# Designing a minibinder for a CENP-V/GFA domain-containing protein

The target is a CENP-V/GFA domain-containing protein from Pleosporales.

Target sequence: MSNEEFPHLPTFDPSDSQTYSAICHCGTVQYTVTLSPPLAKQKVVECNCSICSRNGYLLVYPLREQVDIKSGEEALKSYSFGIKRNRHLFCGRCGSSVFFDPRMPEFGESPDIFPVNVRMFKDVNLKELQIVHWDGLNKSRFVDSEHLQ

Starting binder sequence: MEVFEFEMIVKLKKGRKADVKVKQESPYMIQMDAKVYSKKGKLLFEWTEMVMMHPEKMIPEKSKKFVKRNVKDVVRNYLDNQ

Co-folded model of the target and the binder:
Amino acid sequence: MSNEEFPHLPTFDPSDSQTYSAICHCGTVQYTVTLSPPLAKQKVVECNCSICSRNGYLLVYPLREQVDIKSGEEALKSYSFGIKRNRHLFCGRCGSSVFFDPRMPEFGESPDIFPVNVRMFKDVNLKELQIVHWDGLNKSRFVDSEHLQ
Amino acid sequence: MEVFEFEMIVKLKKGRKADVKVKQESPYMIQMDAKVYSKKGKLLFEWTEMVMMHPEKMIPEKSKKFVKRNVKDVVRNYLDNQ
């Protein structure tokens, strides 16, 4: 298991990009995600920390502007814990775990990433994904949540 | 290329301080290990996180600026807004 290959910040190249349609299980939340490089050339993160393992995240890390919510944004609900900055967004009707929003301050040093759960992508063969298994269980110390390991 | 690693202290309101260890883990990532103390030296809370940074900003001076702002934001949200 390799935990040394955290995903790189995507480099936008319009000649090497692809837009994916994504939908929650009930169809209420519909959006697109543009990835450069395309998903097949990216490493997808599967983290074993308490929240990621429970939500079943398979994450890629686009910038917020690369995600275009087409409908159903009002149905999204959020969950936060610990330092209560990160928002875990899910469809309030079907419970699908859709986005992870770290809400990192924009200081010019850190990009405004808006991680998305690839499980929501239409027409994607999940078995073909290049998975990085991130050991968040041992690399993250959440405030007031060590009992959830 | 040599990766950077440093420690810093962030002065906070009410005489608090944060001791922060920072290590560059990749061209895009730093790891923070932060411990926040009261005026009298009691550990109030601590956390770790991996932070994605623009590659051209991966120098100690810019990382220190980010860390200072991030720690102040976390302390405000966790201690001052509770």
């Amino acid at each position: 298991m390799s935990n040394e290959e955290f995903p790189h910040l995507p480099t936008f190249d319009p000649s090497d990009s692809q837009t994916y349609s994504a939908i929650c299980h009930c169809g209420t939340v519909q959006y697109t995600v543009t990835l450069s490089p395309p998903l097949a050339k990216q490493k997808v993160v599967e983290c074993n920390c308490s929240i990621c393992s429970r939500n079943g995240y398979l994450l890629v890390y686009p910038l917020r502007e690369q995600v275009d919510i087409k409908s159903g944004e009002e149905a999204l609900k959020s969950y936060s814990f610990g330092i209560k900055r990160n928002r875990h967004l899910f469809c309030g009707r079907c419970g699908s775990s859709v986005f992870f929003d770290p809400r990192m301050p924009e200081f010019g040093e850190s990009p405004d990433i808006f991680p998305v759960n690839v499980r929501m992508f239409k027409d994607v063969n999940l078995k073909e994904l290049q998975i990085v298994h991130w050991d968040g269980l041992n690399k993250s110390r959440f405030v007031d949540s060590e009992h959830l390991q | 290329m040599e990766v950077f690693e440093f420690e810093m202290i962030v002065k906070l309101k009410k005489g608090r301080k944060a001791d922060v260890k920072v290590k560059q883990e990749s061209p895009y990532m730093i790891q923070m290990d932060a411990k926040v103390y009261s005026k009298k030296g009691k550990l109030l809370f601590e956390w770790t996180e991996m932070v994605m940074m623009h590659p051209e900003k991966m120098i100690p001076e810019k990382s220190k600026k980010f860390v200072k702002r991030n720690v102040k934001d976390v302390v405000r949200n966790y201690l001052d807004n509770q």

All structures and binding outcomes here are computational estimates, and none has been measured.

## The fourth strand and the helix

Variant 1. What happens when the starting binder takes Glu46Met in its fourth strand and Lys62Gln in its helix?

Result: Predicted binding is essentially unchanged. Glu46 only grazes target Arg141 and Val143, whereas Met46 rests against that valine and forms a backbone hydrogen bond with it. Gln62 gives up the lysine's faint contact with target Glu109, and binder Met52 loses a hydrogen bond to target Ser110. Gains and losses may cancel, and the starting sequence remains the working design.

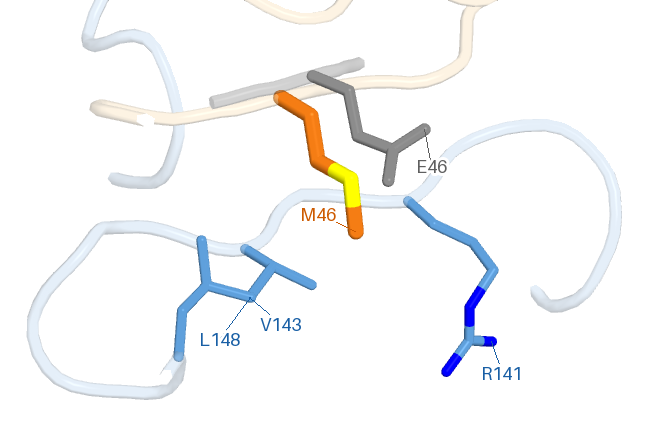
Glu46Met is shown with the old side chain in gray, the new one in orange, and target Arg141, Val143 and Leu148 in blue. These views use one predicted model apiece and draw its polar contacts as dashes; the text counts only contacts that most of the models share.

Variant 2. How does the binder respond to the neighboring strand changes Phe45Val and Glu46Ile?

Result: The modelled interface deteriorates sharply. Originally, both positions lightly touch target Val143, and Glu46 also reaches target Arg141. The variant cannot be placed reliably, and such faint contacts do not explain so large a loss.

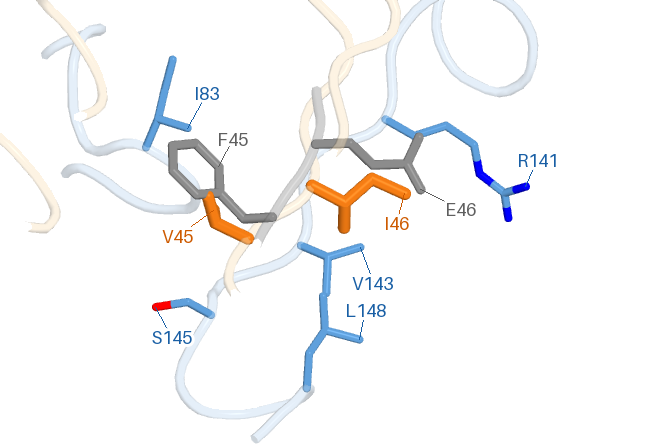
Phe45Val and Glu46Ile appear near target Ile83, Arg141 and Val143.

Variant 3. What follows from Lys57Glu in a loop and Val74Ala in the helix?

Result: Predicted binding is reduced, and the bound arrangement is uncertain. In the working design, Lys57 lies against target Glu109 and Val74 against target Ile83. The new glutamate may repel its acidic neighbor, while alanine offers the isoleucine less nonpolar surface.

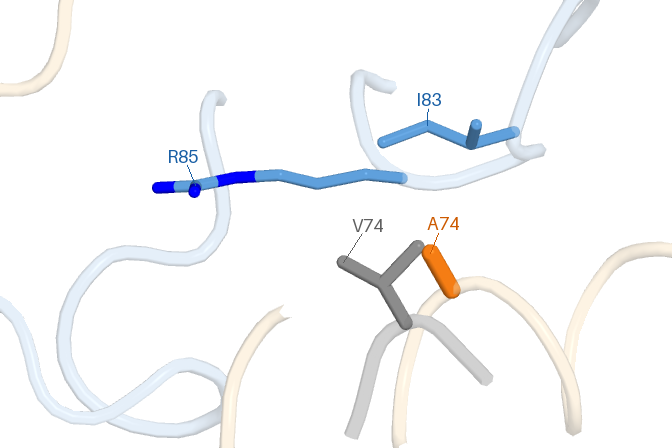
Val74Ala is shown beside target Ile83 and Arg85.

Variant 4. What is the effect of Trp47Asp in the fourth strand with Val74Met in the helix?

Result: The pair is expected to reduce affinity greatly. Trp47 skims target Arg141 and Val143, and Val74 meets target Ile83. No dependable pose emerges for the variant, but exchanging a large aromatic ring for a small acid could disturb packing, as could the longer methionine.

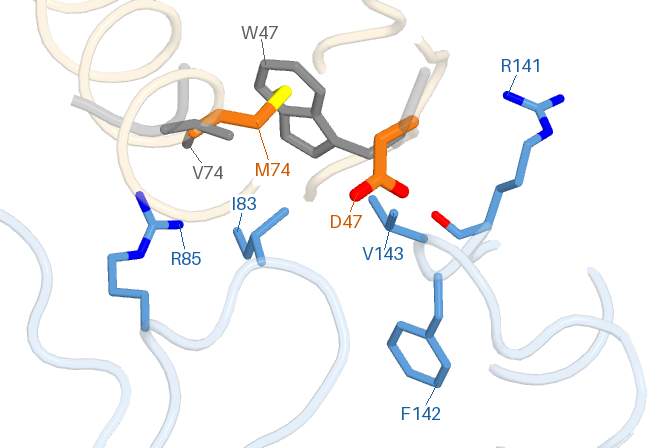
Trp47Asp and Val74Met are overlaid on the earlier pose, near target Ile83, Arg141 and Val143.

Variant 5. How do Glu46Ser in the strand and Asn70Gly in the helix fare?

Result: This is a much poorer predicted binder, with no trustworthy pose. Glycine removes the side chain of Asn70, which hydrogen-bonds to target Arg85, and may also loosen the helix. Ser46 replaces a residue with only marginal contacts, although its share of the loss is unknown.

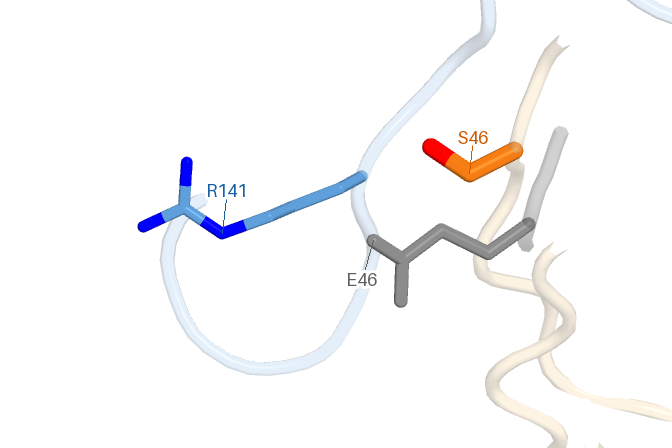
Glu46Ser is drawn next to target Arg141.

Variant 6. What do Met52Leu in the strand and Tyr78Glu in the helix do together?

Result: Predicted binding falls steeply. Met52 nestles against target Leu9 and Pro111, while Tyr78 covers target Gly82 and Ile83 and hydrogen-bonds to target Asp144. The new contacts are unresolved. Branched leucine may fit less well than flexible methionine, and Glu78 would put a negative charge near the aspartate.

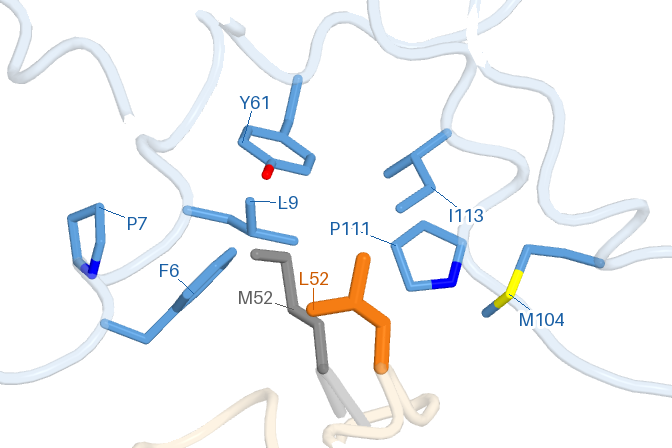
Met52Leu appears among target Phe6, Leu9, Met104 and Pro111.

## The loops and their flanking strands and helix

Variant 7. What comes of Asp33Gln in the third strand and Pro55Ala in a loop?

Result: Predicted binding stays about level, so neither change is kept. Position 33 has no lasting target contact in either form, and Ala55 loses the proline's contact with target Leu9. The pose shifts, breaking the salt bridge from binder Glu49 to target Arg85 but adding a hydrogen bond from binder Gln31 to the backbone of target Lys139. Such exchanges may offset one another.

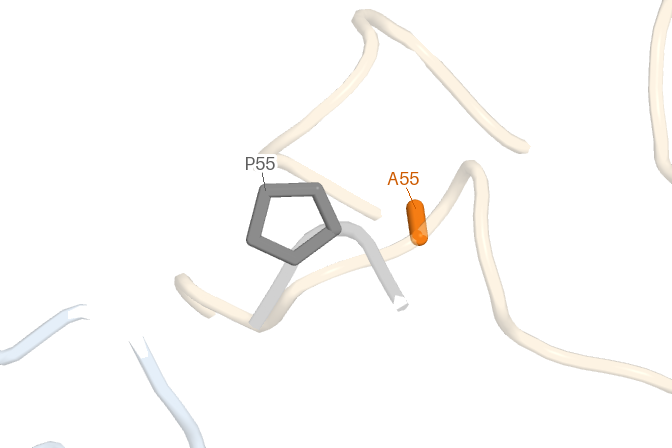
Pro55Ala is shown with the old binder laid onto the new pose and no target residue close enough to draw.

Variant 8. How does the design fare with His54Tyr in the loop and Tyr78His in the helix?

Result: It is a poorer predicted binder, and its placement is uncertain. His54 lies along target Glu109, Ser110 and Pro111, sharing a backbone hydrogen bond with the glutamate. Tyrosine could alter that fit, while the smaller His78 may cover target Gly82 and Ile83 less fully.

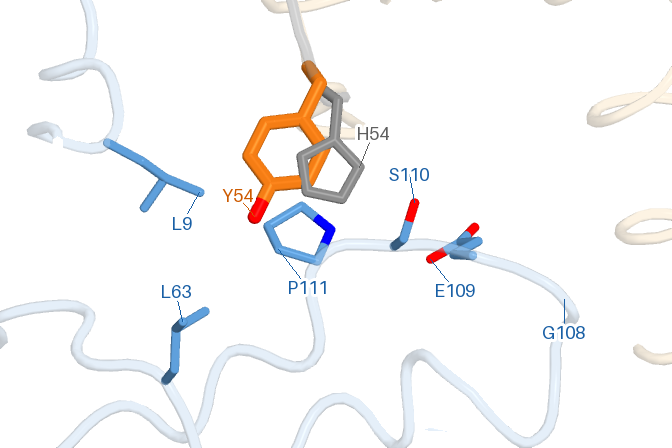
His54Tyr is drawn with target Glu109, Ser110 and Pro111.

Variant 9. What happens with Phe45Asp in the fourth strand and Tyr78Ser in the helix?

Result: A large drop in affinity is predicted. Small polar groups replace two aromatic rings, one near target Val143 and the other against target Gly82 and Ile83. Lost nonpolar packing is a plausible cause, though there is no reliable pose to confirm it.

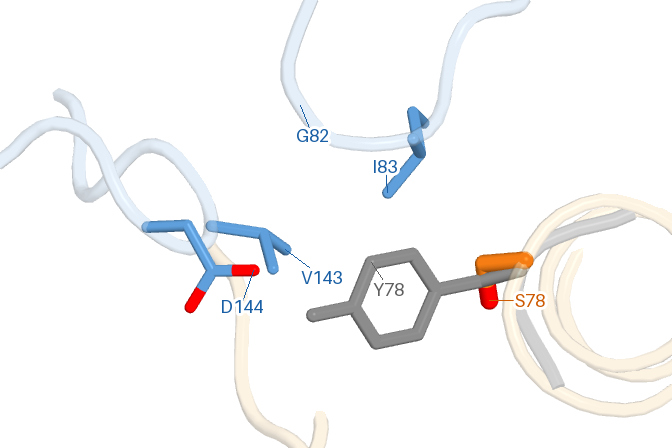
Tyr78Ser is overlaid on the earlier pose beside target Gly82, Ile83 and Asp144.

Variant 10. What is the outcome of the strand changes Asp33Ser and Phe45Glu?

Result: The modelled interface deteriorates badly, leaving no convincing pose. Asp33 has no persistent target contact, and Phe45 only brushes target Val143. Valine, aspartate and glutamate at position 45 all accompany large losses, so the ring may support the binder's own fold, although it is never changed alone.

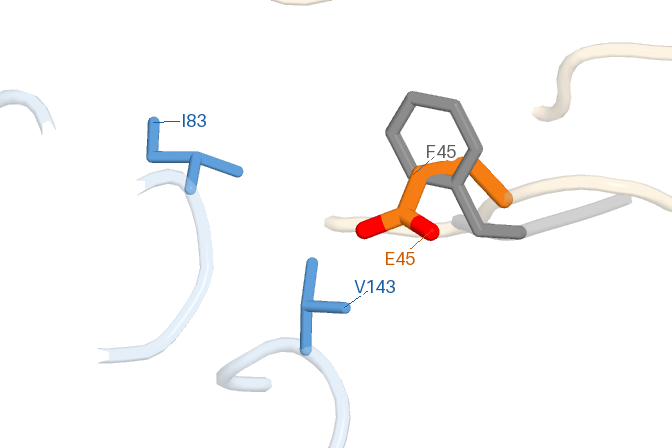
Phe45Glu is superimposed on the earlier pose near target Ile83 and Val143.

Variant 11. What do Met53Val in the loop and Asn70Ala in the helix bring?

Result: Predicted binding is greatly reduced, and the new contacts are unclear. Met53 originally leans on target Glu109, and Asn70 bonds to target Arg85. Alanine suits helices, so losing the polar amide is a likelier problem than a loosened helix. The branched Val53 may also contribute.

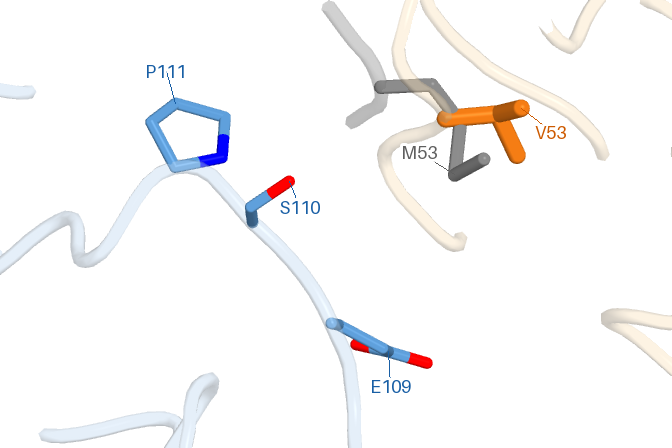
Met53Val appears alongside target Glu109, Ser110 and Pro111.

Variant 12. How do Thr48Gly in the fourth strand and Phe66Ala in the helix affect the design?

Result: They make a far poorer predicted binder that cannot be positioned with confidence. Thr48 only skirts target Lys139, Ser140 and Arg141, but Phe66 presses against target Met104, Phe107 and Glu109. Alanine probably leaves a gap there, and glycine may weaken the strand.

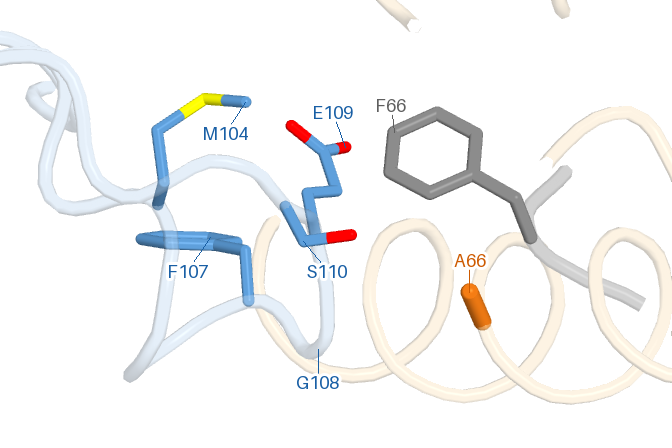
Phe66Ala is shown with target Met104, Phe107 and Glu109.

Variant 13. What follows from Lys40Asn in a loop and Tyr78Asn in the helix?

Result: Affinity is expected to fall substantially, and the pose is unresolved. Lys40 makes no regular target contact, which points suspicion toward position 78. Asparagine can form hydrogen bonds, but probably cannot both cover target Ile83 and reach target Asp144 as tyrosine does.

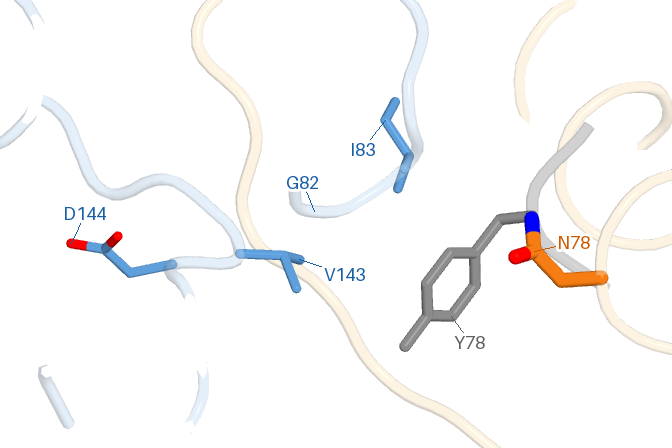
Tyr78Asn is drawn beside target Gly82, Ile83 and Asp144.

Variant 14. What is the effect of the helix changes Lys62Ser and Asn70Glu?

Result: Predicted binding is much weaker, with no dependable pose. Lys62 hardly meets target Glu109, and its replacement is tolerated in variant 1. Glu70 might seem a good partner for target Arg85, but the site may need asparagine's shorter reach or its ability to donate hydrogen bonds.

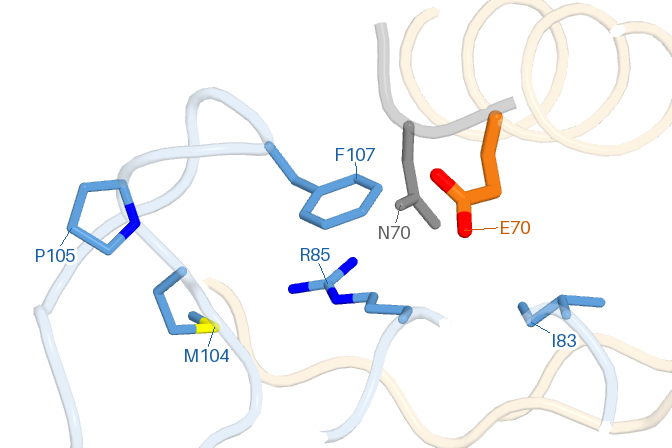
Asn70Glu appears near target Arg85, Met104 and Phe107.

## The surfaces facing target Trp134, Phe107 and Arg141

Variant 15. What comes of Met50Tyr in the fourth strand and Arg69Leu in the helix?

Result: The modelled interface deteriorates severely. In the working design, Met50 rests on target Trp134 and Arg69 on target Phe107. A rigid tyrosine may crowd the tryptophan, and leucine lacks arginine's reach, but the variant's placement is too uncertain to test either idea.

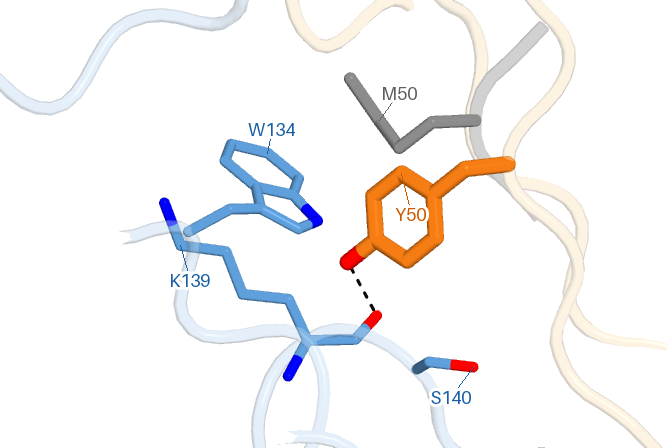
Met50Tyr is shown with target Trp134, Lys139 and Ser140.

Variant 16. How do Met50Pro in the strand and His54Tyr in the loop fare?

Result: Predicted binding is improved, and both changes enter the working design. Pro50 keeps the contact with target Trp134 and adds target Lys139. Tyr54 gives up the backbone hydrogen bond to target Glu109 and settles against target Leu9 and Pro111, nonpolar partners suited to its ring. The pose shifts, bringing binder Met29 onto target Trp134 and letting binder Gln31 bond to the backbone of target Lys139.

His54Tyr also appears in the poorer variant 8, so its value may depend on the accompanying change. Neither change can take sole credit here.

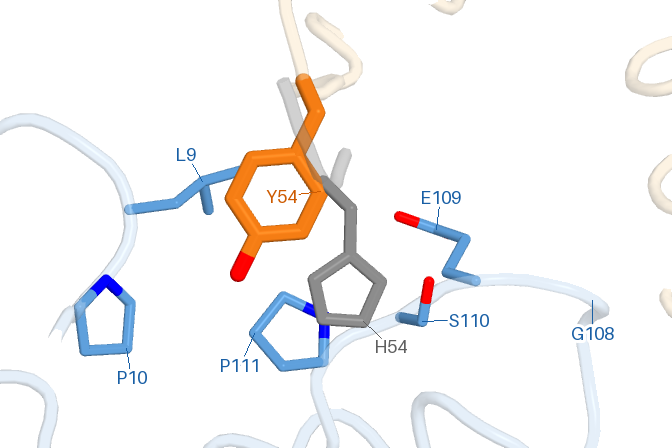
His54Tyr is drawn among target Leu9, Glu109, Ser110 and Pro111.

Variant 17. What happens with Met29Gln in the third strand and Asp73Tyr in the helix?

Result: Predicted binding is about the same, and the working design stands. Like Asp73, Tyr73 touches target Phe107, but it also lies against target Arg85 and hydrogen-bonds to target Arg103 and the backbone of target Lys84. As the pose shifts, position 29 moves from target Trp134 to target Phe6, and binder Arg69 loses its bond to the backbone of target Pro105. These losses may balance the tyrosine's new contacts.

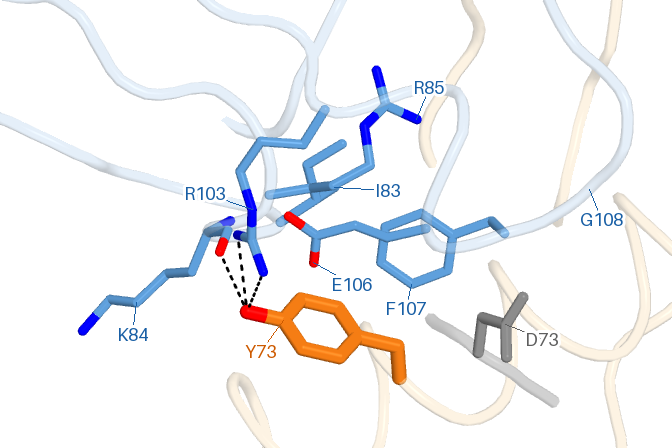
Asp73Tyr appears with target Lys84, Arg85, Arg103 and Phe107.

Variant 18. What do Thr48Tyr in the fourth strand and Met53Ala in the loop do together?

Result: They are expected to enhance affinity, and both are carried forward. Tyr48 preserves threonine's packing and backbone hydrogen bond with target Arg141 while also reaching target Lys139. Met53 only grazes target Leu9 at this stage, whereas Ala53 pairs its backbone with that of target Ser110. The smaller side chain may let the loop approach more closely, though the two effects are not separated.

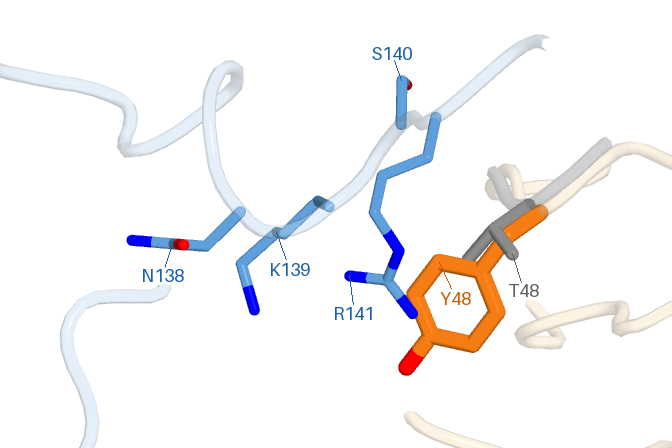
Thr48Tyr is shown beside target Lys139, Ser140 and Arg141.

Variant 19. What is the outcome of Tyr48Ile in the strand and Asp73Glu in the helix?

Result: The modelled interface improves, and this becomes the working design. Ile48 retains the backbone bond to target Arg141 and packs against target Ser140 in place of target Lys139. Isoleucine favors strands, which may steady this pairing. Glu73 touches target Phe107 as aspartate does, so its contacts reveal no clear advantage. Elsewhere, binder Tyr28 gains a bond to the backbone of target His8, while binder Asn77 loses one to target Arg103.

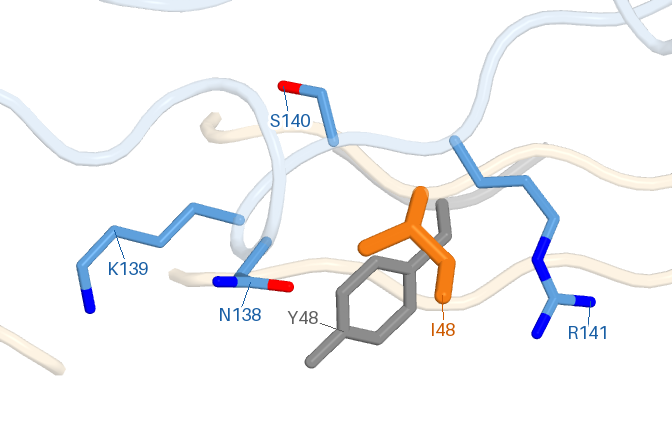
Tyr48Ile is drawn beside target Lys139, Ser140 and Arg141.

## The whole interface

Variant 19 is the best design overall and a far better predicted binder than the start. It carries Thr48Ile, Met50Pro, Met53Ala, His54Tyr and Asp73Glu.

Final binder sequence: MEVFEFEMIVKLKKGRKADVKVKQESPYMIQMDAKVYSKKGKLLFEWIEPVMAYPEKMIPEKSKKFVKRNVKEVVRNYLDNQ

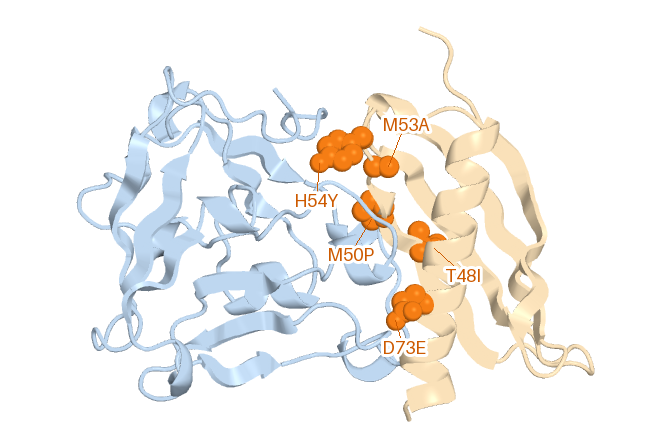
The final complex shows the target in pale blue, the binder in pale orange, and side chains that differ from the start as orange spheres.

The predictions favor backbone pairing at two sites, binder position 48 with target Arg141 and binder positions 52 and 53 with target Ser110. The best combination has strand-friendly Ile48, compact Pro50, flexible Met52, small Ala53 and aromatic Tyr54, the last against target Pro111. Because changes come in pairs, these individual preferences remain inferences.

Along the binder's helix, the models favor nonpolar Val74 against target Ile83 and Phe107, with Glu73 also meeting that phenylalanine. They prefer an amide at position 70, where asparagine finally bonds to target Glu109 and the backbone of target Phe107. Binder Tyr78 offers both a ring to cover target Gly82, Ile83 and Val143 and a hydrogen bond to target Asp144.

The predictions argue against replacing binder Asn70 or Tyr78, resizing Val74, or exchanging the rings of Phe45, Trp47 and Phe66 for small or acidic side chains, even where their target contacts look slight.